Reshaping a minibinder for a Photobacterium outer membrane protein

The surface this binder covers is a broad, largely hydrophobic stretch of beta sheet, with the target's N-terminal strand along one side and its C-terminal residues at one end. The target is an outer membrane protein beta-barrel domain-containing protein from Photobacterium leiognathi, and the binder has 66 residues. All structures and binding effects here are model predictions, not experimental findings.

Target sequence: MKFLLIIFIALFSLQSKANTTEISLGIGVSNFKNDIEEYRHDSNRAGLVVDFNYYPIKDDLTYGEINFGVGLGFINFGKYKGSLLIEDKLVTDELKESLVTPGLGFSALLATKYEYNDTFLEVSIGTLYWSYNVDIGNDVYNSRGNSAIYSAEIGHVIYDHFSLSLSAHTSKYKKNRSSLYSINLTYYFL

Starting binder: EYLIIIIQFYYFEDDDDGNDDYKIVVEVYAYVFDDGKVTIHVVYIDVVINDDDDIFVVIDIKKYKN

Computed backbone of the complex, before any changes:
């Protein structure tokens, strides 16, 4: 059994008009892509994402509003499970590293959210700090890294404090890409 | 008006007998101070994903006003 605890403490000013602070849980399907065909097949896994967002900047438009903010996220794309063509003397550190893709990690994001009536569209960009294990036979190769992460989300407010949305998160490391497509429930603290 | 937030992430992984189950617990304590009043939000999220990609979710949200 493995265990990890992480604590974040932050102070935000809410002196402008009703700022949006929110936490969301997304659950869905991750897809993994690799440019090295001989050593993997695409597979889909269950994955999850938890995002905390703070939008201190709001600009009213003729139609709707646009919000700018920051986010902290936790994402688990899940573990790649595919078939490999195994050849003698090809299980090297280079092969193991070539199979590494963004996995479990924490992200820091910049986000822009356009909202019209109760419908919203959000895009974000940031960096993901991840860990991934490659399991080949009895060997486990752990790798850690950071890479850009991008997200897009479309959703609708369903109650005073809740919204439902669809989102995509994607992050690429070298030639390998992890993508998570999720359905999200969001709670607004204000 | 200001907000103090504490977010705790717990990640548990169980790989006994070749099964790769994992669990995440997120606890959020948000203290909103407005006009001498304090509103406290407590968000608890518990997600388990097993090796067969079955997903189990518990969410509990409480709001307290002083």
């Amino acid at each position: 059994m493995k265990f990890l605890l992480i604590i974040f403490i932050a102070l935000f000013s809410l002196q402008s008009k009703a700022n949006t602070t929110e936490i969301s849980l997304g659950i869905g399907v991750s897809n993994f892509k690799n440019d090295i065909e001989e050593y993997r097949h695409d597979s889909n896994r269950a994955g999850l994402v938890v995002d905390f967002n703070y939008y201190p900047i709001k600009d009213d438009l003729t139609y709707g509003e646009i919000n700018f903010g920051v986010g902290l996220g936790f994402i688990n794309f899940g573990k790649y499970k595919g078939s490999l063509l195994i050849e003698d003397k090809l299980v090297t550190d280079e092969l193991k590293e070539s199979l590494v893709t963004p996995g479990l990690g924490f992200s820091a994001l910049l986000a822009t959210k356009y909202e019209y009536n109760d419908t919203f569209l959000e895009v974000s960009i940031g960096t993901l700090y991840w860990s991934y294990n490659v399991d080949i036979g009895n060997d486990v190769y752990n790798s850690r890294g950071n890479s850009a992460i991008y997200s897009a989300e479309i959703g609708h407010v369903i109650y005073d404090h809740f919204s439902l949305s669809l989102s995509a998160h994607t992050s690429k490391y070298k030639k390998n890409r992890s993508s998570l497509y999720s359905i999200n429930l969001t709670y607004y603290f204000l | 008006e200001y907000l103090i937030i504490i977010i705790q992430f717990y990640y548990f992984e169980d790989d006994d007998d070749g099964n790769d189950d994992y669990k995440i617990v997120v606890e959020v304590y948000a203290y909103v101070f407005d006009d001498g009043k304090v509103t406290i939000h407590v968000v608890y999220i518990d997600v388990v994903i097993n090796d067969d990609d079955d997903i189990f979710v518990v969410i509990d949200i409480k709001k307290y006003k002083n």

The binder's first strand pairs with the target's N-terminal strand through backbone hydrogen bonds, while three more strands lay their side chains across the sheet. Each mutant is compared with the parent sequence, meaning the best design so far. Changes always refer to the binder.

We begin with I7M/Y22F. Binder Ile7, in the first strand, pairs with target Phe8 and touches Phe52, while binder Tyr22, in the second, rests on target Asn76. The predicted effect is positive. Met7 keeps the pairing and adds side-chain contact with target Phe8, and Phe22 now also reaches target Leu48, Phe74 and Leu104. Losing the hydroxyl may let the ring settle among these greasy residues, though either change could be responsible. This becomes the parent sequence.

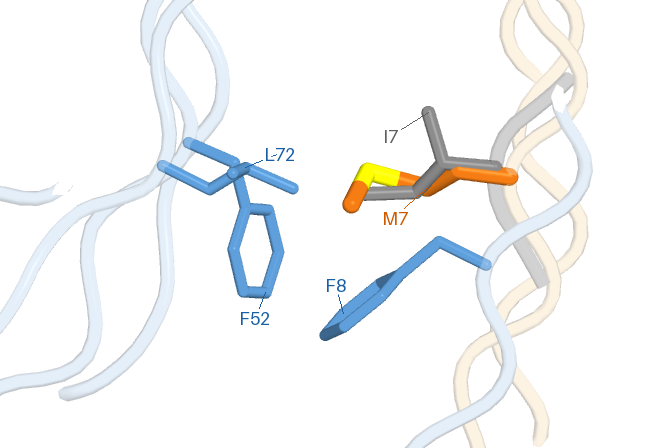
I7M near target Phe8, Phe52 and Leu72, with the old side chain gray, the new one orange and target residues blue. Here and below, any dashes link polar atoms that lie close in one sampled model; the text follows the consensus of the predictions, so the two can differ.

Y11I/V43N alters binder Tyr11, which pairs with target Leu4 and touches Phe74 and Leu104, and third-strand Val43, which lies against target Tyr187 and Phe189. Computed binding goes down sharply. No reliable complex emerges, so the cause is uncertain, but a polar asparagine seems poorly suited to those aromatic rings.

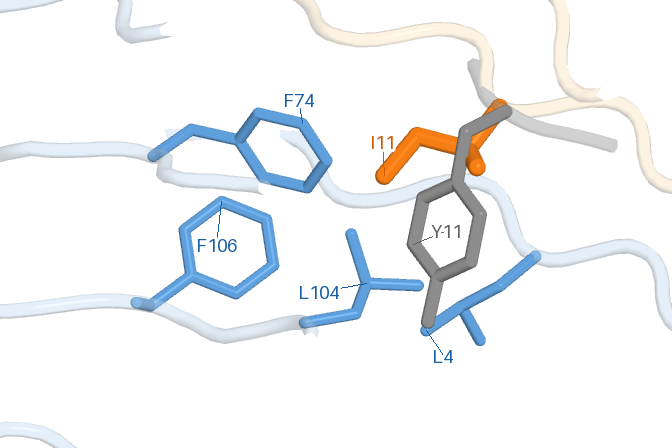
Y11I overlaid on the earlier pose, with target Leu4, Phe74, Leu104 and Phe106.

E1D/I49V shortens two side chains. Binder Glu1 pairs with target Leu14, and Ile49, in the third strand, covers target Ala46, Gly47 and Leu48. This is expected to hurt. Asp1 keeps its contacts, but Val49 only grazes target Ala46, and binder Asp15 loses its salt bridge to target Lys79. Valine may be too short to cover this patch.

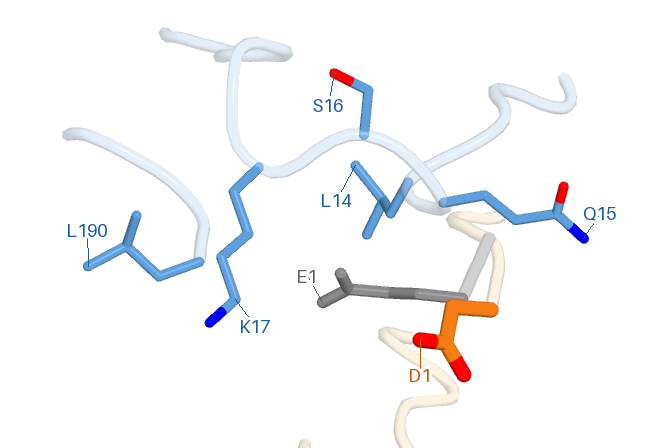
E1D beside target Leu14, Gln15, Ser16 and Lys17.

In A30P/V32F, both changes fall in the second strand, where binder Ala30 touches target Phe189 and Val32 touches target Leu190. The predicted effect is strongly negative, and the binder's placement becomes uncertain. Proline could disrupt the strand, or phenylalanine could crowd the target's C-terminus.

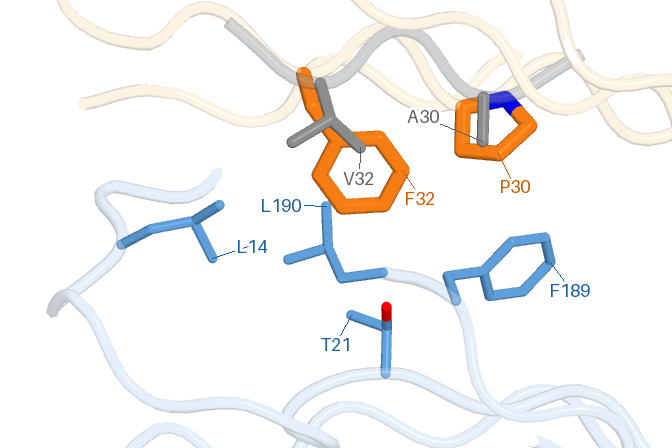
A30P/V32F near target Leu14, Thr21, Phe189 and Leu190.

I49V/V57L combines the same trimming of binder Ile49 with a change at fourth-strand Val57, which sits on target Ile27. Computed binding drops steeply. Val49 only brushes target Ala46 and Leu48, and Leu57 trades target Ile27 for Leu25. Both mutants containing Val49 lose ground, which suggests the longer isoleucine matters, although neither isolates it.

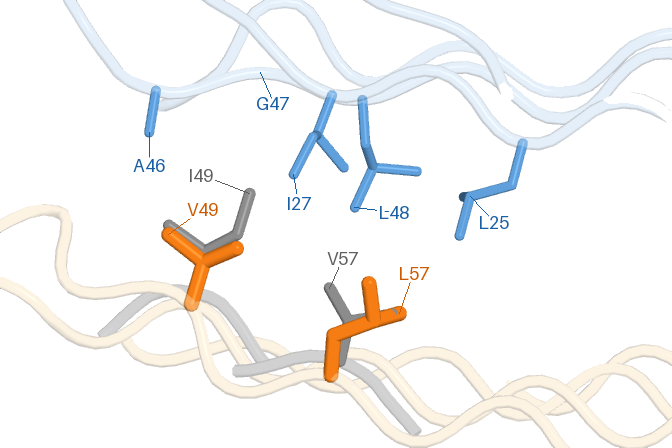
I49V/V57L with target Leu25, Ile27, Ala46, Gly47 and Leu48.

L3E/Y11H/F12V reworks the first strand. Binder Leu3 touches target Phe12, Leu14 and Thr21, Tyr11 reaches target Leu4, Phe74 and Leu104, and binder Phe12 lies on target Phe3. The predicted effect is negative. The pairing slips by one residue, matching Glu3 with target Leu11 and His11 with target Phe3, while Val12 has little to hold. A new hydrogen bond from Glu3 to target Thr21 apparently cannot replace the lost hydrophobic contact.

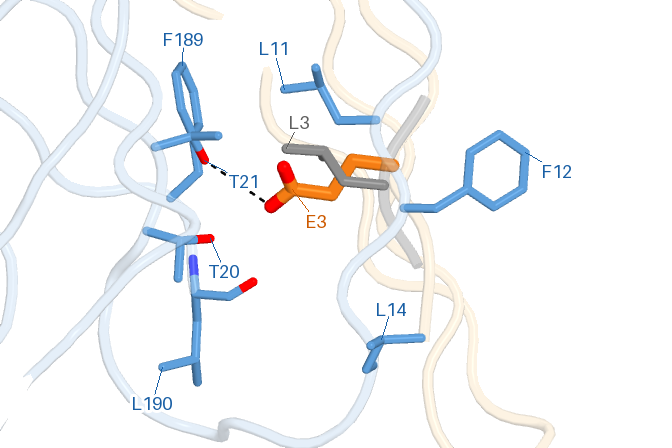
L3E near target Leu11, Phe12, Leu14 and Thr21.

F9H/A30F/I55Y spans three strands. Binder Phe9 pairs with target Ile6 and touches Phe74 and Phe106, Ala30 meets target Phe189, and Ile55 covers target Ile27 and Ala46. These changes are expected to hurt badly. The model finds no convincing arrangement, so blame cannot be assigned, though the new rings at 30 and 55 may be too bulky.

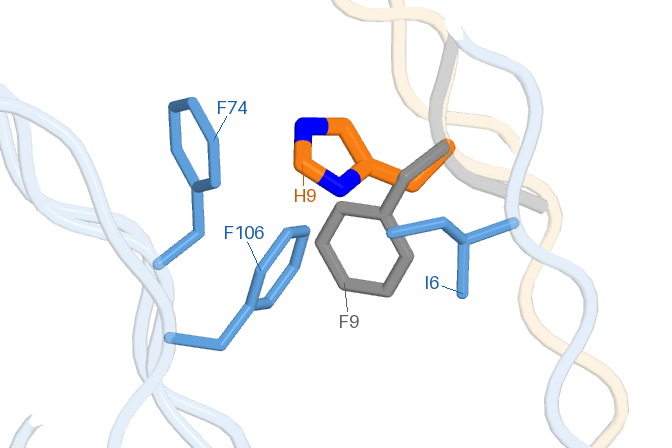
F9H overlaid on the earlier pose, with target Ile6, Phe74 and Phe106.

Y10P replaces a first-strand tyrosine that leans on target Leu5. Computed binding falls a long way. Pro10 scarcely meets target Leu4 and Leu5, and binder Glu1, Tyr2 and Met7 lose contacts too. Proline has a constrained backbone and no amide hydrogen, so it probably distorts the strand as well as removing the aromatic ring.

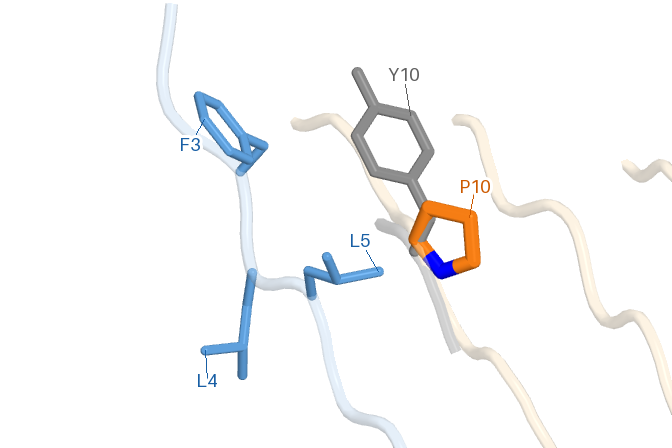
Y10P beside target Phe3, Leu4 and Leu5.

F9D puts a short acid in place of the binder ring that touches target Phe74 and Phe106. The predicted effect is strongly negative. Asp9 makes only glancing contact with target Ile6, Ile7 and Phe8, and binder Tyr2 and Asp15 lose contacts of their own. The likely problem is that nothing makes up for the missing ring, and aspartate is also a poor strand former.

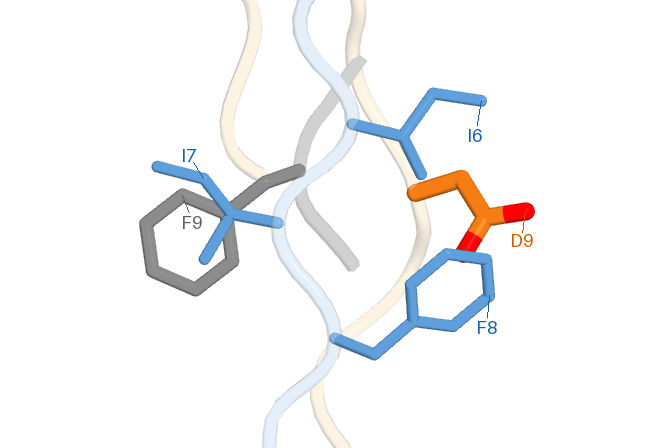
F9D, with the old binder overlaid on the new pose, near target Ile6, Ile7 and Phe8.

E1M/V43D changes binder Glu1, the partner of target Leu14, and Val43, the neighbor of target Tyr187 and Phe189. Computed binding goes far down, with no dependable structure to inspect. As with the earlier asparagine, a polar group at 43 is a plausible culprit, but again it comes with another change.

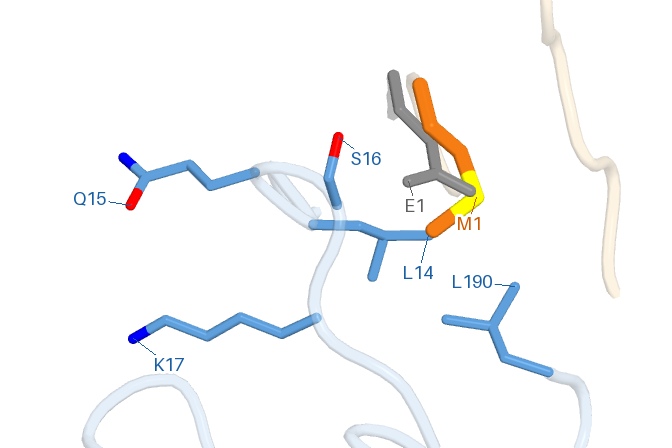
E1M overlaid on the earlier pose, with target Leu14, Gln15, Ser16 and Lys17.

H41Y/V47I enlarges two third-strand residues. Binder His41 nestles against target Tyr187 and Phe189 and hydrogen bonds to both, while Val47 touches target Leu25 and Leu48. The pair is expected to hurt considerably, and the binder cannot be placed with confidence. Tyrosine may fail to reproduce the histidine's hydrogen bonds, or either site may lack room.

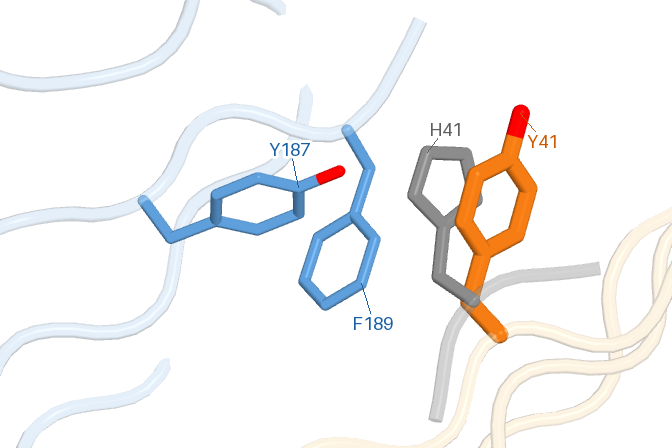
H41Y beside target Tyr187 and Phe189.

I5L/Q8M/F12Y returns to the first strand. Binder Ile5 pairs with target Ala10 and touches target Phe12 and Phe52, Gln8 lies on target Ile7, and binder Phe12 on target Phe3. Computed binding goes up. The binder's Leu5 adds target Phe8, Met8 stays on target Ile7, and Tyr12 adds target Met1. Elsewhere, binder Val28 gains target Ile23, while Phe22 loses target Leu104. Broader nonpolar contact along the strand is a reasonable explanation, and all three changes enter the parent sequence.

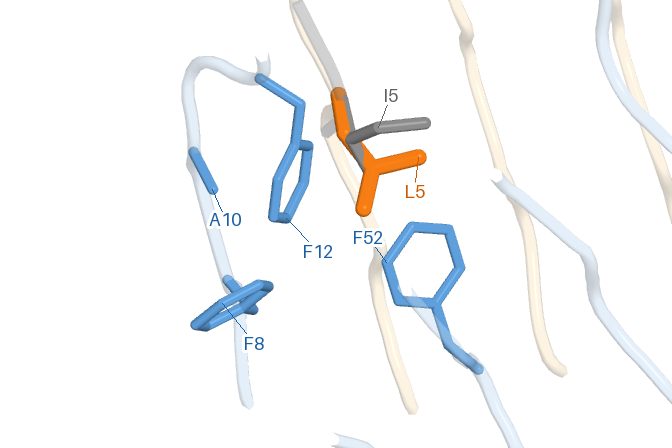
I5L among target Phe8, Ala10, Phe12 and Phe52.

L3D/Y11E/F22L changes three sizeable side chains. Binder Leu3 now touches target Phe12, Leu14 and Phe189, Tyr11 meets target Leu4, Phe74 and Leu104, and Phe22 covers target Leu48, Phe74 and Asn76. The predicted effect is heavily negative. Both acids are nearly out of contact, Leu22 moves to target Gly47 and Gly78, and several backbone bonds along the first strand break. Removing so many hydrophobic anchors together probably unseats the binder.

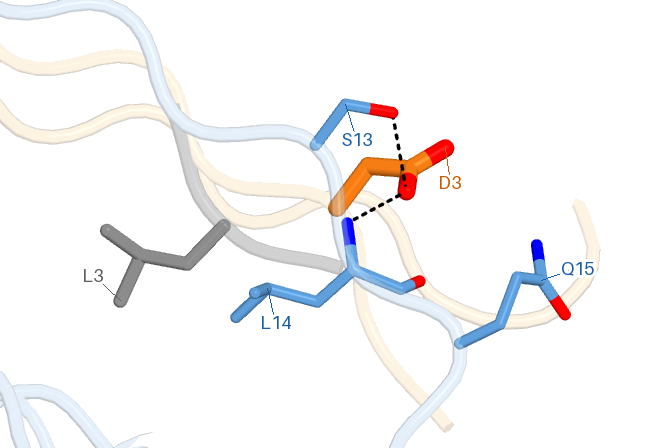
L3D, with the old binder overlaid on the new pose, near target Ser13, Leu14 and Gln15.

Y2K/I4L concerns binder Tyr2, which rests on target Leu11, and Ile4, which only skims target Ala10 and Leu11. This mutant is expected to hurt. Neither Lys2 nor the binder's new Leu4 makes firm contact, and binder Val28 loses target Ile23. Lysine is probably a poorer cover for leucine than a flat ring.

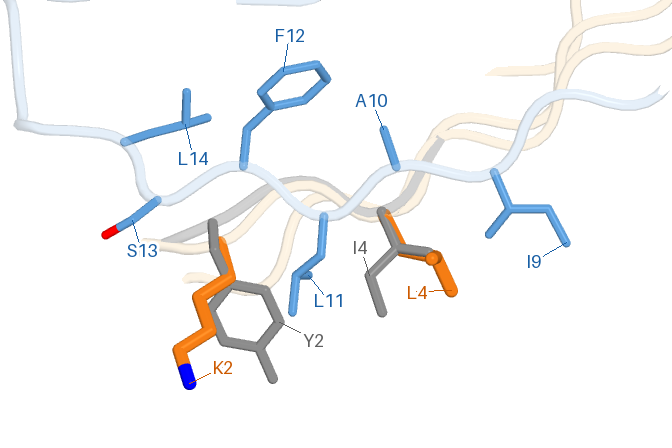
Y2K/I4L along target Ile9, Ala10, Leu11 and Phe12.

I24Y changes a second-strand binder residue lying against target Leu48 and Phe74. Computed binding goes down markedly. Tyr24 keeps target Leu48 and gains a hydrogen bond to Asn76, but it leaves Phe74, and neighboring binder Phe22 loses both target Leu48 and Phe74. The larger ring seems to displace its neighbor, a poor exchange for a polar contact.

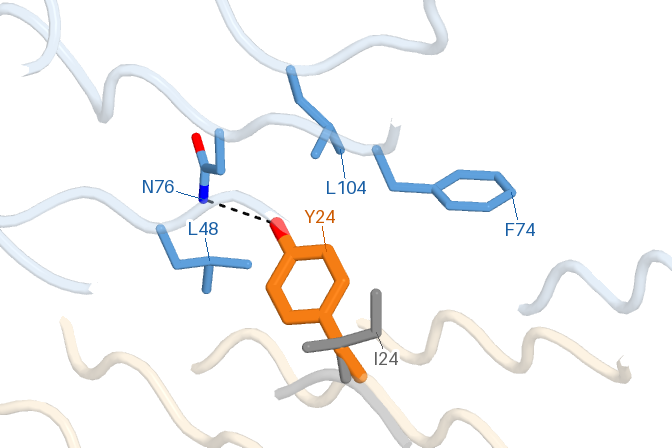
I24Y with target Leu48, Phe74, Asn76 and Leu104.

Y10L swaps the binder tyrosine on target Phe3 and Leu5 for a smaller aliphatic residue. The predicted effect is strongly negative. Leu10 turns up against target Phe74 and Phe106, and binder Glu1 and Leu3 lose their backbone bonds. The strand has apparently rearranged, and leucine may be too small to secure it. Neither replacement tried here matches tyrosine.

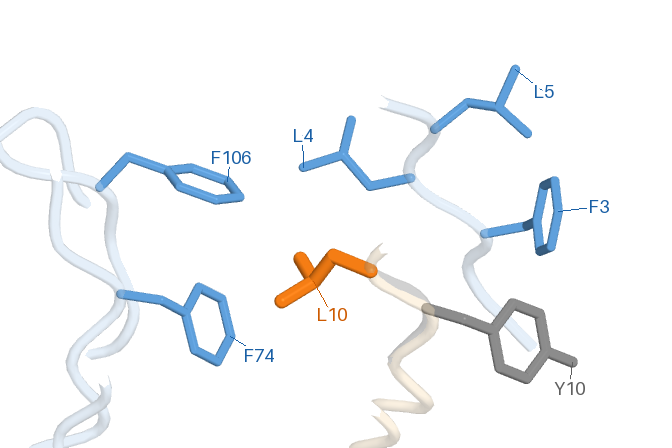
Y10L with target Phe3, Leu4, Leu5, Phe74 and Phe106.

E13K/D16Q removes two acids. Binder Glu13 pairs with target Lys2, and Asp16, in the following loop, hardly reaches target Met1. Computed binding goes down. Lys13 forms backbone bonds with target Met1 and Lys2, Gln16 stays peripheral, and binder Asp20 switches its salt bridge from target Lys79 to Arg45. Making the binder less negative near these basic residues may be unfavorable, though the contacts do not settle it.

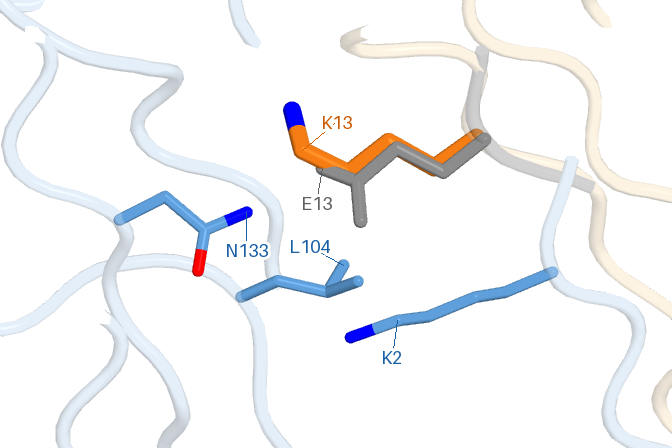
E13K near target Lys2, Leu104 and Asn133.

F9E places a longer acid at binder Phe9, which still pairs with target Ile6 and touches Phe74 and Phe106. The change is expected to help. The pose shifts and the strand pairing slides by two residues, so binder Tyr2 now bonds with target Leu11 and Tyr10 with target Phe3. Glu9 itself hardly engages the target, while binder Met8 and Tyr10 take over target Phe74 and Phe106. The gain probably comes from this new alignment. Why glutamate succeeds where aspartate did not is unclear. It suits strands better, but it also enters a different parent sequence, one carrying Met8. The change is kept.

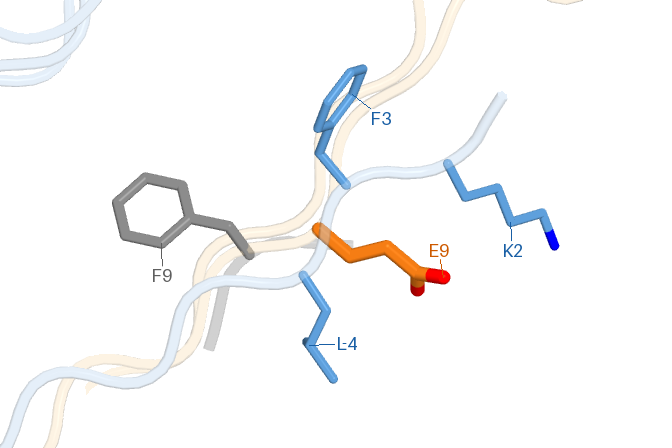
F9E, with the old binder overlaid on the new pose, near target Lys2, Phe3 and Leu4.

That mutant is the best design overall. It carries I5L/I7M/Q8M/F9E/F12Y/Y22F, has a confidently modelled interface, and is predicted to bind far better than the starting design.

Final binder: EYLILIMMEYYYEDDDDGNDDFKIVVEVYAYVFDDGKVTIHVVYIDVVINDDDDIFVVIDIKKYKN

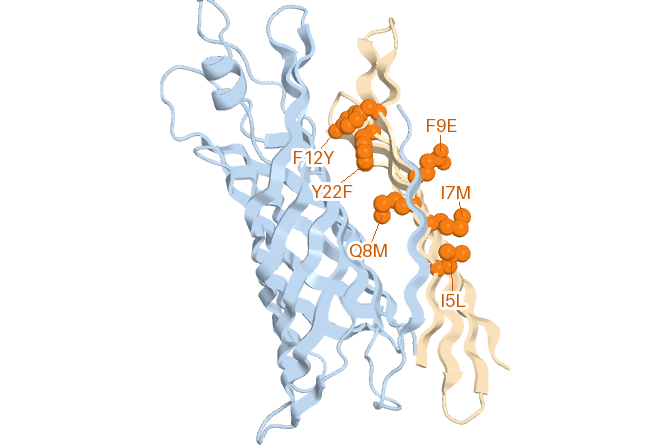
The final complex, with the target pale blue, the binder pale orange and side chains that differ from the start as orange spheres.

For this target, the predictions favor an unbroken strand paired with the N-terminal segment and backed by hydrophobic side chains. In the final alignment, binder Tyr2, Ile4, Ile6, Met8 and Tyr10 supply the backbone bonds. Their side chains cover target Leu11, Phe52, Phe74, Leu104 and Phe106, with tyrosine preferred at position 10.

Across the sheet, the favored arrangement has binder Phe22 and a compact Ile24 by target Leu48 and Phe74, and branched aliphatic residues at binder positions 43, 47, 49, 55 and 57. Polar contacts belong around the rim, where binder His41 bonds to target Tyr187, and Asp20, Asp51 and Asp53 meet target Lys79, Lys81 and Arg45, respectively.

The predictions argue against proline within the strands and tyrosine at 24. Less firmly, since these came with other changes, they disfavor polar residues at 43, valine at 49 and extra bulk near the target's C-terminus. An acid in the pairing strand is favored only where it stays clear of the hydrophobic patch and other side chains cover the exposed rings.